Side-chain edits in a nanobody directed at ribosomal protein bS6

A surface where a helix runs beside a β-strand sets a binder two chemical tasks: covering exposed nonpolar groups, and replacing the water that charged side chains and backbone amides give up on contact. Here that surface belongs to the small ribosomal subunit protein bS6 of Trichlorobacter lovleyi, and the binder is a nanobody. None of these nanobodies has been made or assayed, and all structures and binding effects are predictions.

Target sequence: MRKYETIFILQPDLAEDDVKSVTDKVQDVVASLKGDFHRLDDWGTRKLAYAIRKFPRGRYYYLRFDGGAQLVAELERRLRLDEKVLRFLSVNITDEPEKKVAERKPVIEAAEAPEAAEAAAE

Starting nanobody: EVQLLESGGGEVQPGGSLRLSCAASGFTFSSRAMSWYRQAPGKQREWVSTIFTSGVTYYAESVKGRFTISRDNAKNTLYLQMSSLRAEDTAVYYCATTSPRVMAFRNPSDMAYWGQGTLVTVKP

Structure prediction before any mutation:
């Protein structure tokens, strides 16, 4: 088993049932492919570095799980096909130190939401 | 206000069964992952089982195959069916959940809300 993080971004202002359909799908994919689910965190709606499909904001989720490459491939396939999902990125963190993994949220937030800094620079 | 109230604890013989219940109120029950924890005398509180909003379940290795977690979203109630009970299962059992934005479950520090607990005693 390898360690993964997946960040995915949903359209802003989705109904809670639509959000639930995506987060349930993620839970189901990890379980059905015998993954080890650790956490799924709602990081809230944030400004994007650039608009995606004309959305200037997105609702960020952080998923931490263990699994094989087949799980990551299926997860990304499902996210790619879901119109509610604007963007996703998976990172293999198997060889990262525990301290670095614990610190990843601040680094990912800076990298995934530079739009506020770009917009303010104008 | 979030409230969690456990019931169903008691004394049983080894090999016996019990069903624990947790009545939940003060939040949207169907939108939260729900967990059972237990604390034996003199030990740290430990994770037992979790059921997610999708219905996906996870179990600690020590209870896998003997315990079944379930939920009834219409009744806002979480259950733990325990079977093949052993002396080492003697503990106070707690219902717990996270804050709304978090679905994590393996550490007591992941939980934001706890019930008062229900005592399960398996006679030696």

Numbering is sequential along each chain and follows no antibody scheme. Each mutant is built on and compared with the baseline, the best design so far.

The edit S54Q lengthens a CDR2 serine that rests on D24 and Q27 of the target helix and hydrogen bonds to Q27 and D28. It is predicted to be deleterious. Glutamine still bonds to Q27 and D28, but the packing disappears and binder T53 loses its bonds to target D24 and Q27, suggesting that the longer side chain unseats the loop.

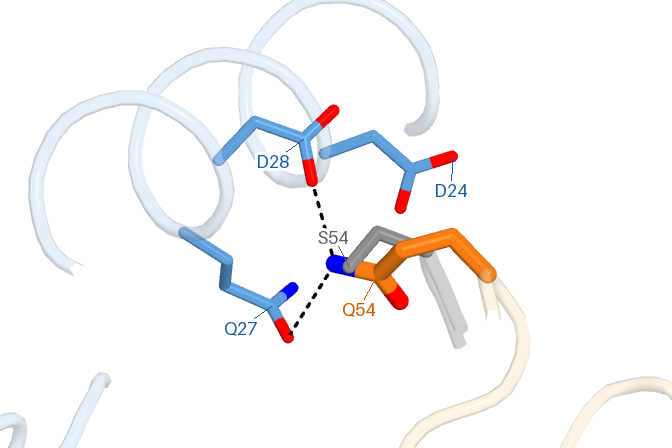
Binder edit S54Q, with the old side chain gray, the new one orange, and target D24, Q27 and D28 blue. Throughout, dashed lines are the polar contacts of just the one model drawn; some don't hold up in repeat predictions, and the text doesn't count them.

The next mutant combines S54R, at the same helix contact, with V102S and A104Y in CDR3, where V102 grazes target R39, L40 and D41 and A104 lies against R39. It scores far below the baseline. No reliable pose emerges, so the contacts cannot say which edit is responsible.

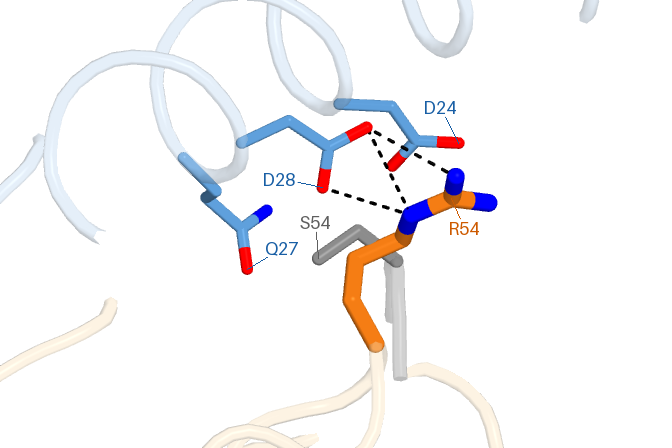
Binder edit S54R with target D24, Q27 and D28.

F52Y adds a hydroxyl to a CDR2 ring that touches target Q27 and F37. It is predicted to destabilize the complex greatly. Tyrosine keeps both partners, while binder T53 and V56 gain helix contacts and S54 stops packing against target Q27. These shifts hardly explain so large a penalty, though partly burying a hydroxyl may be costly.

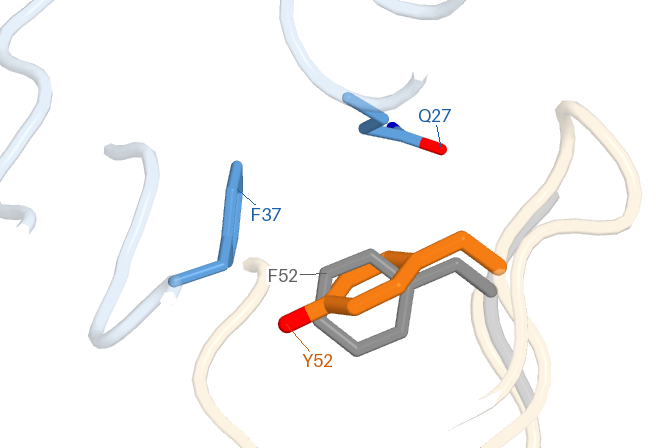
Binder edit F52Y with target Q27 and F37.

V56I enlarges a CDR2 valine that sits on target A31. The mutant is predicted to bind more weakly. Isoleucine also reaches target Q27 and D28, but binder T53 and S54 each lose a hydrogen bond to Q27, so the added bulk may come at its neighbours' expense.

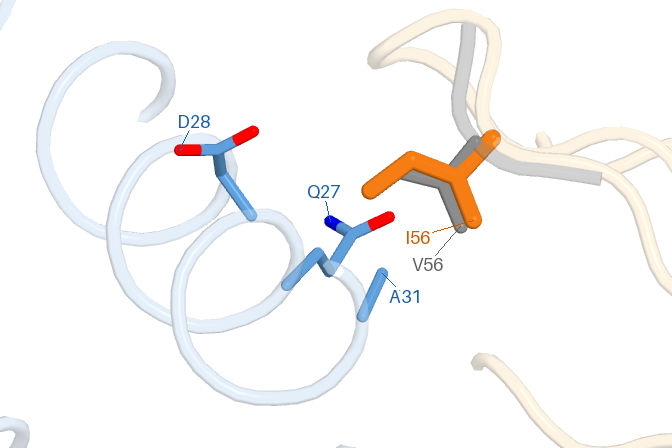
Binder edit V56I with target Q27, D28 and A31.

A33L alters a CDR1 residue with no persistent target contact, and the accompanying V102T alters the valine that grazes target R39, L40 and D41. The pair is predicted to be beneficial and joins the baseline. Neither residue gains a contact, while at target D28 packing by binder V56 replaces a hydrogen bond from S54. Leucine might brace the binding loops, but the contacts give no clear explanation and neither edit is tested alone.

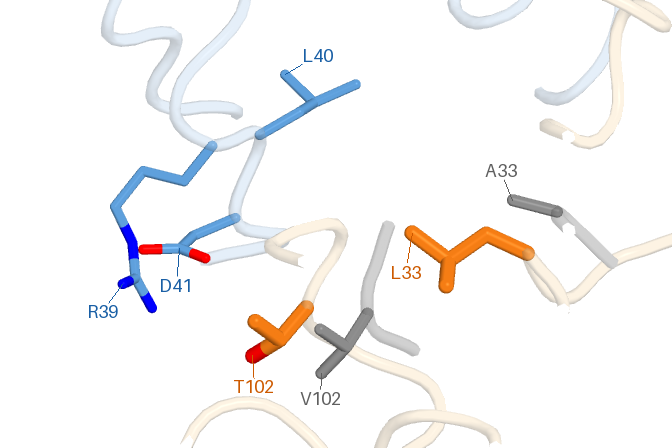
Binder edits V102T and A33L with target R39, L40 and D41.

R106Y replaces a CDR3 arginine that forms a salt bridge with target D36 and a hydrogen bond to the F37 backbone. Predicted binding is much weaker. Tyrosine only brushes target F37 and H38, and binder R101 now lies near the like charge of target K105. A neutral ring probably cannot replace a guanidinium group that serves both an acid and a backbone carbonyl.

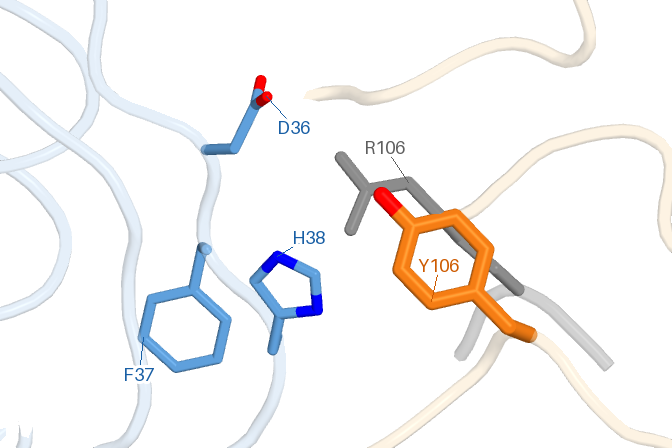
Binder edit R106Y with target D36, F37 and H38.

S30D, T53H and F105L span all three loops. Binder S30 skims target K20, T53 hydrogen bonds to K20, D24 and Q27, and F105 leans on F37. The mutant scores slightly below the baseline. Binder D30 has no steady partner, H53 packs against target K20 and D24 and bonds to D24, and L105 pairs its backbone with that of target H38. Binder S54 loses several helix contacts, which may offset these gains.

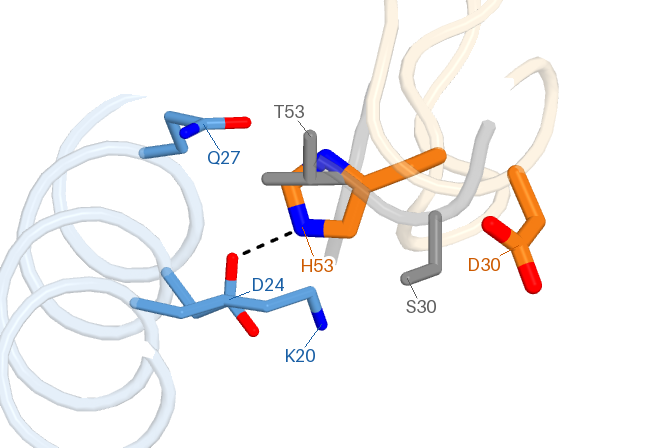
Binder edits T53H and S30D with target K20, D24 and Q27.

S54R now comes with D110Y. The serine packs and hydrogen bonds against target D24 and Q27, while D110 in CDR3 only just reaches target R39. The combination is predicted to be deleterious. Binder Y110 rests on R39, and R54 forms salt bridges with target D24 and D28 but approaches the positive K20. As with S54Q, binder T53 loses two hydrogen bonds, again suggesting that a long neighbour disturbs it.

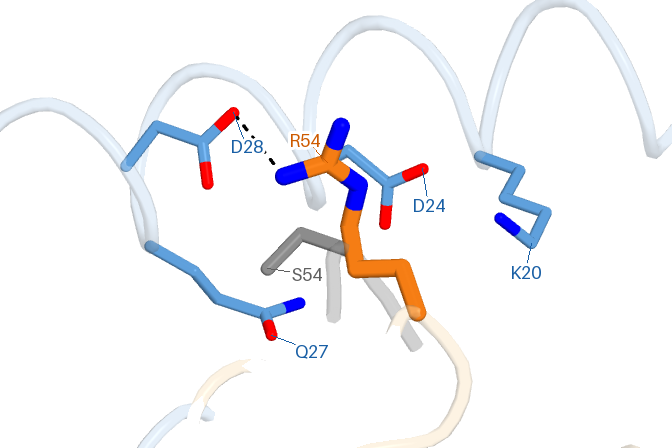
Binder edit S54R with target K20, D24, Q27 and D28.

R101K changes a CDR3 arginine that lies against target D42 and hydrogen bonds to its backbone. The edit is predicted to stabilize the complex slightly and is carried forward. Lysine keeps the backbone pairing and the packing, and adds a salt bridge with D42 that may account for the small gain. Binder V56 loses contact with target D28.

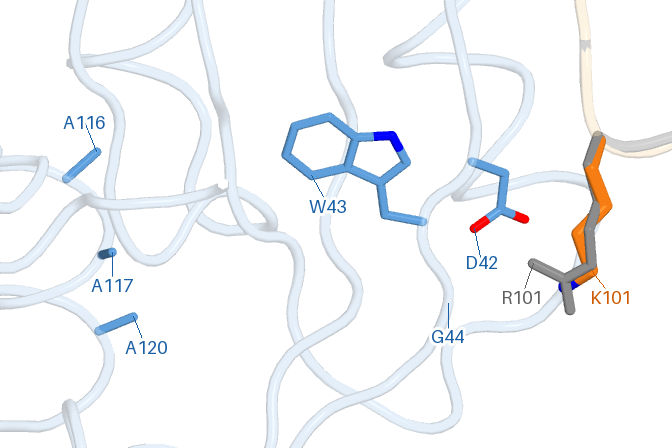
Binder edit R101K with target D42, W43, G44, A116, A117 and A120.

T53E, Y58M and M103I are made together. Binder T53 bonds to target D24 and Q27, Y58 in CDR2 touches F37, and M103 in CDR3 meets L40 through both packing and backbone pairing. The mutant scores far below the baseline and cannot be placed with confidence. Glutamate near an acidic helix face, or β-branching at the backbone pairing, could be to blame, but the three edits cannot be separated.

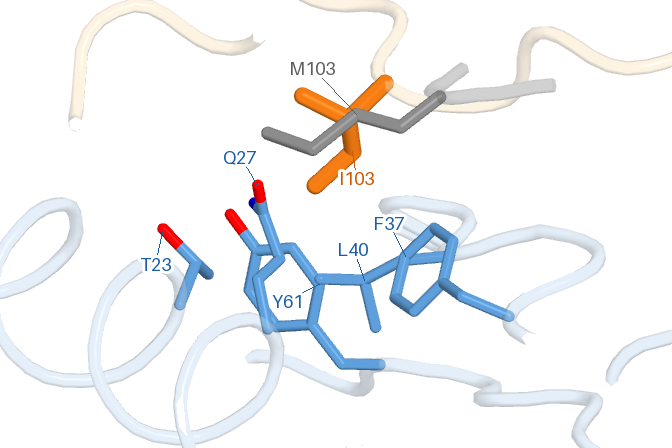
Binder edit M103I with target T23, Q27, F37, L40 and Y61.

Another mutant carries F52L, T102V and S109A. Binder F52 contacts target Q27 and F37, T102 lightly touches R39, L40 and D41, and S109 in CDR3 has no lasting target contact. It is predicted to bind more tightly and becomes the baseline. Leucine keeps both partners, and positions 102 and 109 gain none. Binder M103 now reaches target Q27 and F37 and T53 gains a backbone hydrogen bond with K20, although K101 loses its salt bridge. The smaller leucine may make room for methionine, but its share of the gain is not isolated.

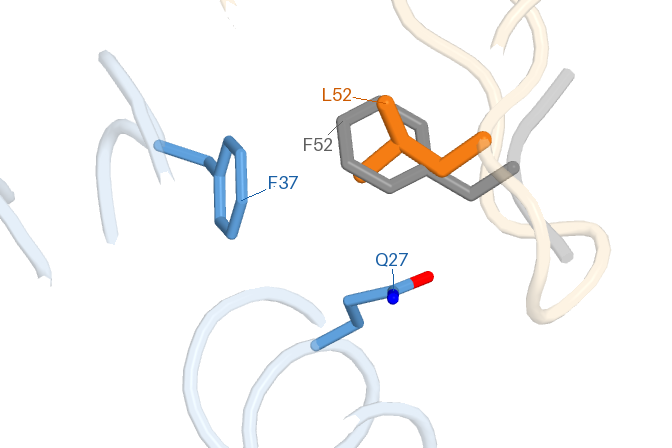
Binder edit F52L with target Q27 and F37.

A104Y, this time alone, enlarges the alanine lying against target R39. It is predicted to destabilize the complex. Tyrosine still meets R39, and binder V102 gains packing against target D41, so the contacts leave the loss unexplained.

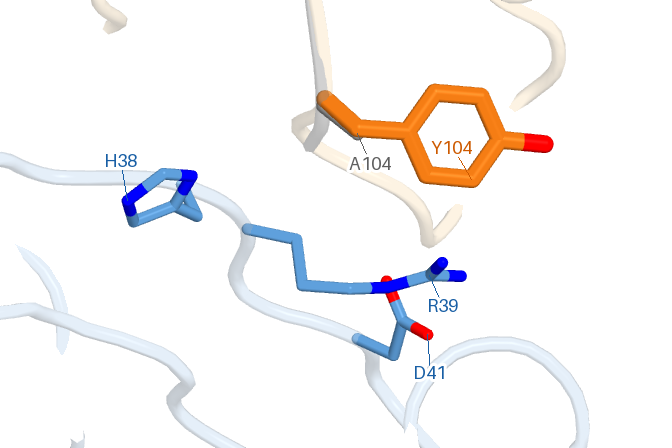
Binder edit A104Y with target H38, R39 and D41.

S54G, K101R and F105Y alter the serine on target D24 and Q27, the lysine paired with D42, and the phenylalanine on F37. The mutant scores below the baseline. Glycine keeps only a backbone bond to Q27, arginine holds the D42 contacts, and tyrosine adds a bond to the F37 backbone while binder R106 loses its own. Thinner helix contact and competition for that backbone may both contribute.

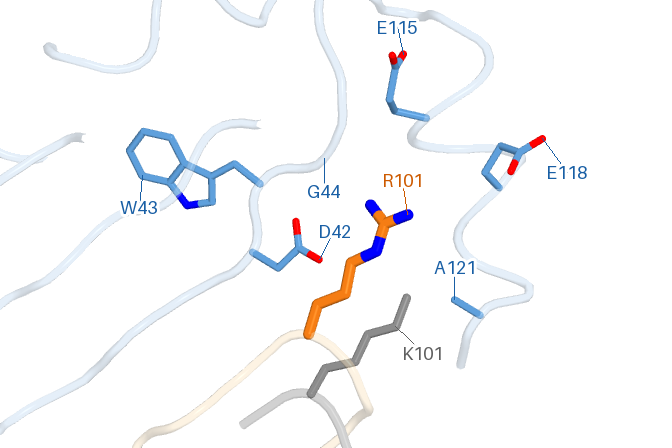
Binder edit K101R with target D42, W43, G44, E115, E118 and A121.

L52Y, M103H and A104Y introduce three rings. Binder L52 and M103 share target Q27 and F37, M103 also holds L40, and A104 touches R39. The set is predicted to be strongly deleterious, and its pose is uncertain. Each tyrosine already scores poorly as a single edit, so the histidine need not be the cause.

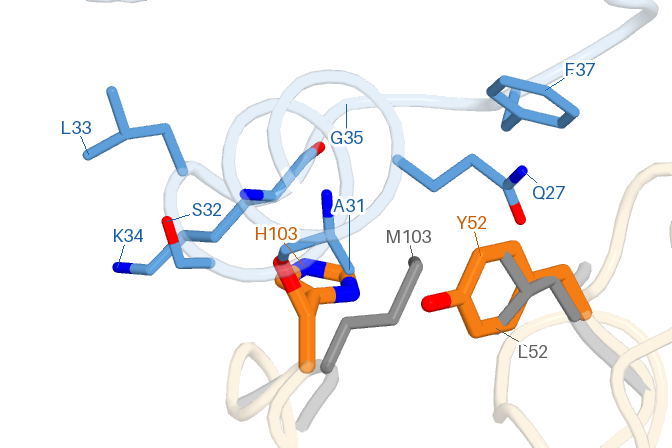
Binder edits M103H and L52Y, with the old binder overlaid on the new pose, and target Q27, A31, S32, L33, K34, G35 and F37.

S54G is paired with M103Y, changing the serine on target D24 and Q27 and the methionine that spans Q27, F37 and L40. The mutant is predicted to bind far more weakly. No dependable pose is found. Because the earlier glycine mutant keeps its pose, a rigid ring in place of flexible methionine is the likelier cause.

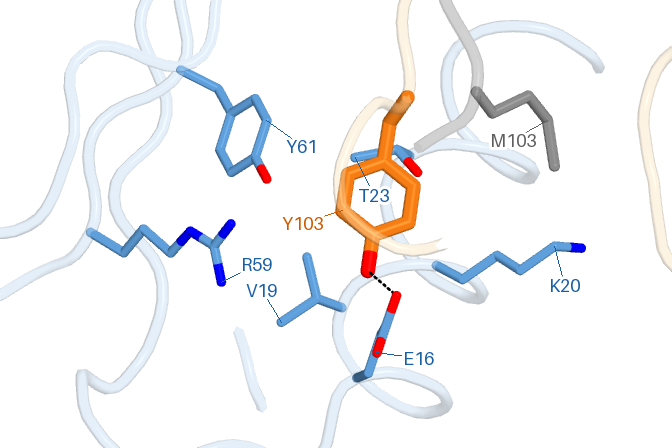
Binder edit M103Y, with the old binder overlaid on the new pose, and target E16, V19, K20, T23, R59 and Y61.

The best design overall carries A33L, F52L, R101K and S109A, with position 102 back at valine. It scores far above the starting nanobody, and its interface is modelled with confidence.

Final nanobody: EVQLLESGGGEVQPGGSLRLSCAASGFTFSSRLMSWYRQAPGKQREWVSTILTSGVTYYAESVKGRFTISRDNAKNTLYLQMSSLRAEDTAVYYCATTSPKVMAFRNPADMAYWGQGTLVTVKP

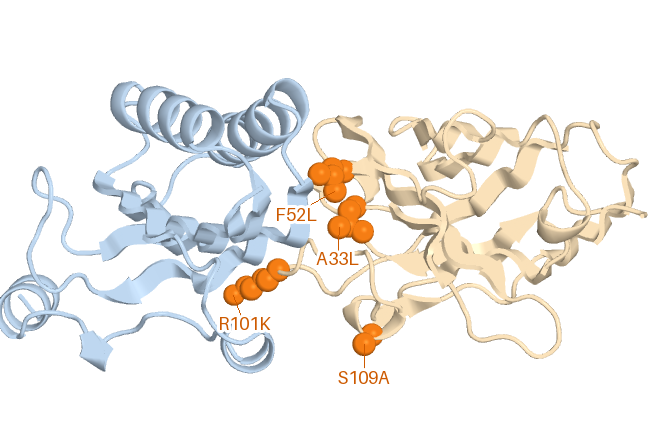
The final complex, with the target pale blue, the binder pale orange and the side chains that differ from the start as orange spheres.

Against the target helix, the predictions favor compact CDR2 side chains: small hydroxyl-bearing T53 and S54 for target K20, D24 and Q27, and V56 for A31. Around target F37 they favor a largely nonpolar cover of binder L52, Y58, M103 and F105, with leucine and methionine also reaching Q27. Along the strand they favor backbone pairing of binder K101 and M103 with target D42 and L40, a small A104 against R39, and an arginine at 106 to engage D36 and the F37 backbone. Binder L33 and A109 are retained, but their individual value is unknown.

The predictions disfavor tyrosine at binder positions 52, 104 and 106, a long side chain at 54 and extra bulk at 56. Glycine at 54 and replacements for M103 also fare poorly, though these are seen only alongside other edits. An added contact is no guarantee of better predicted binding here, especially when it costs the hydrogen bonds between CDR2 and the helix.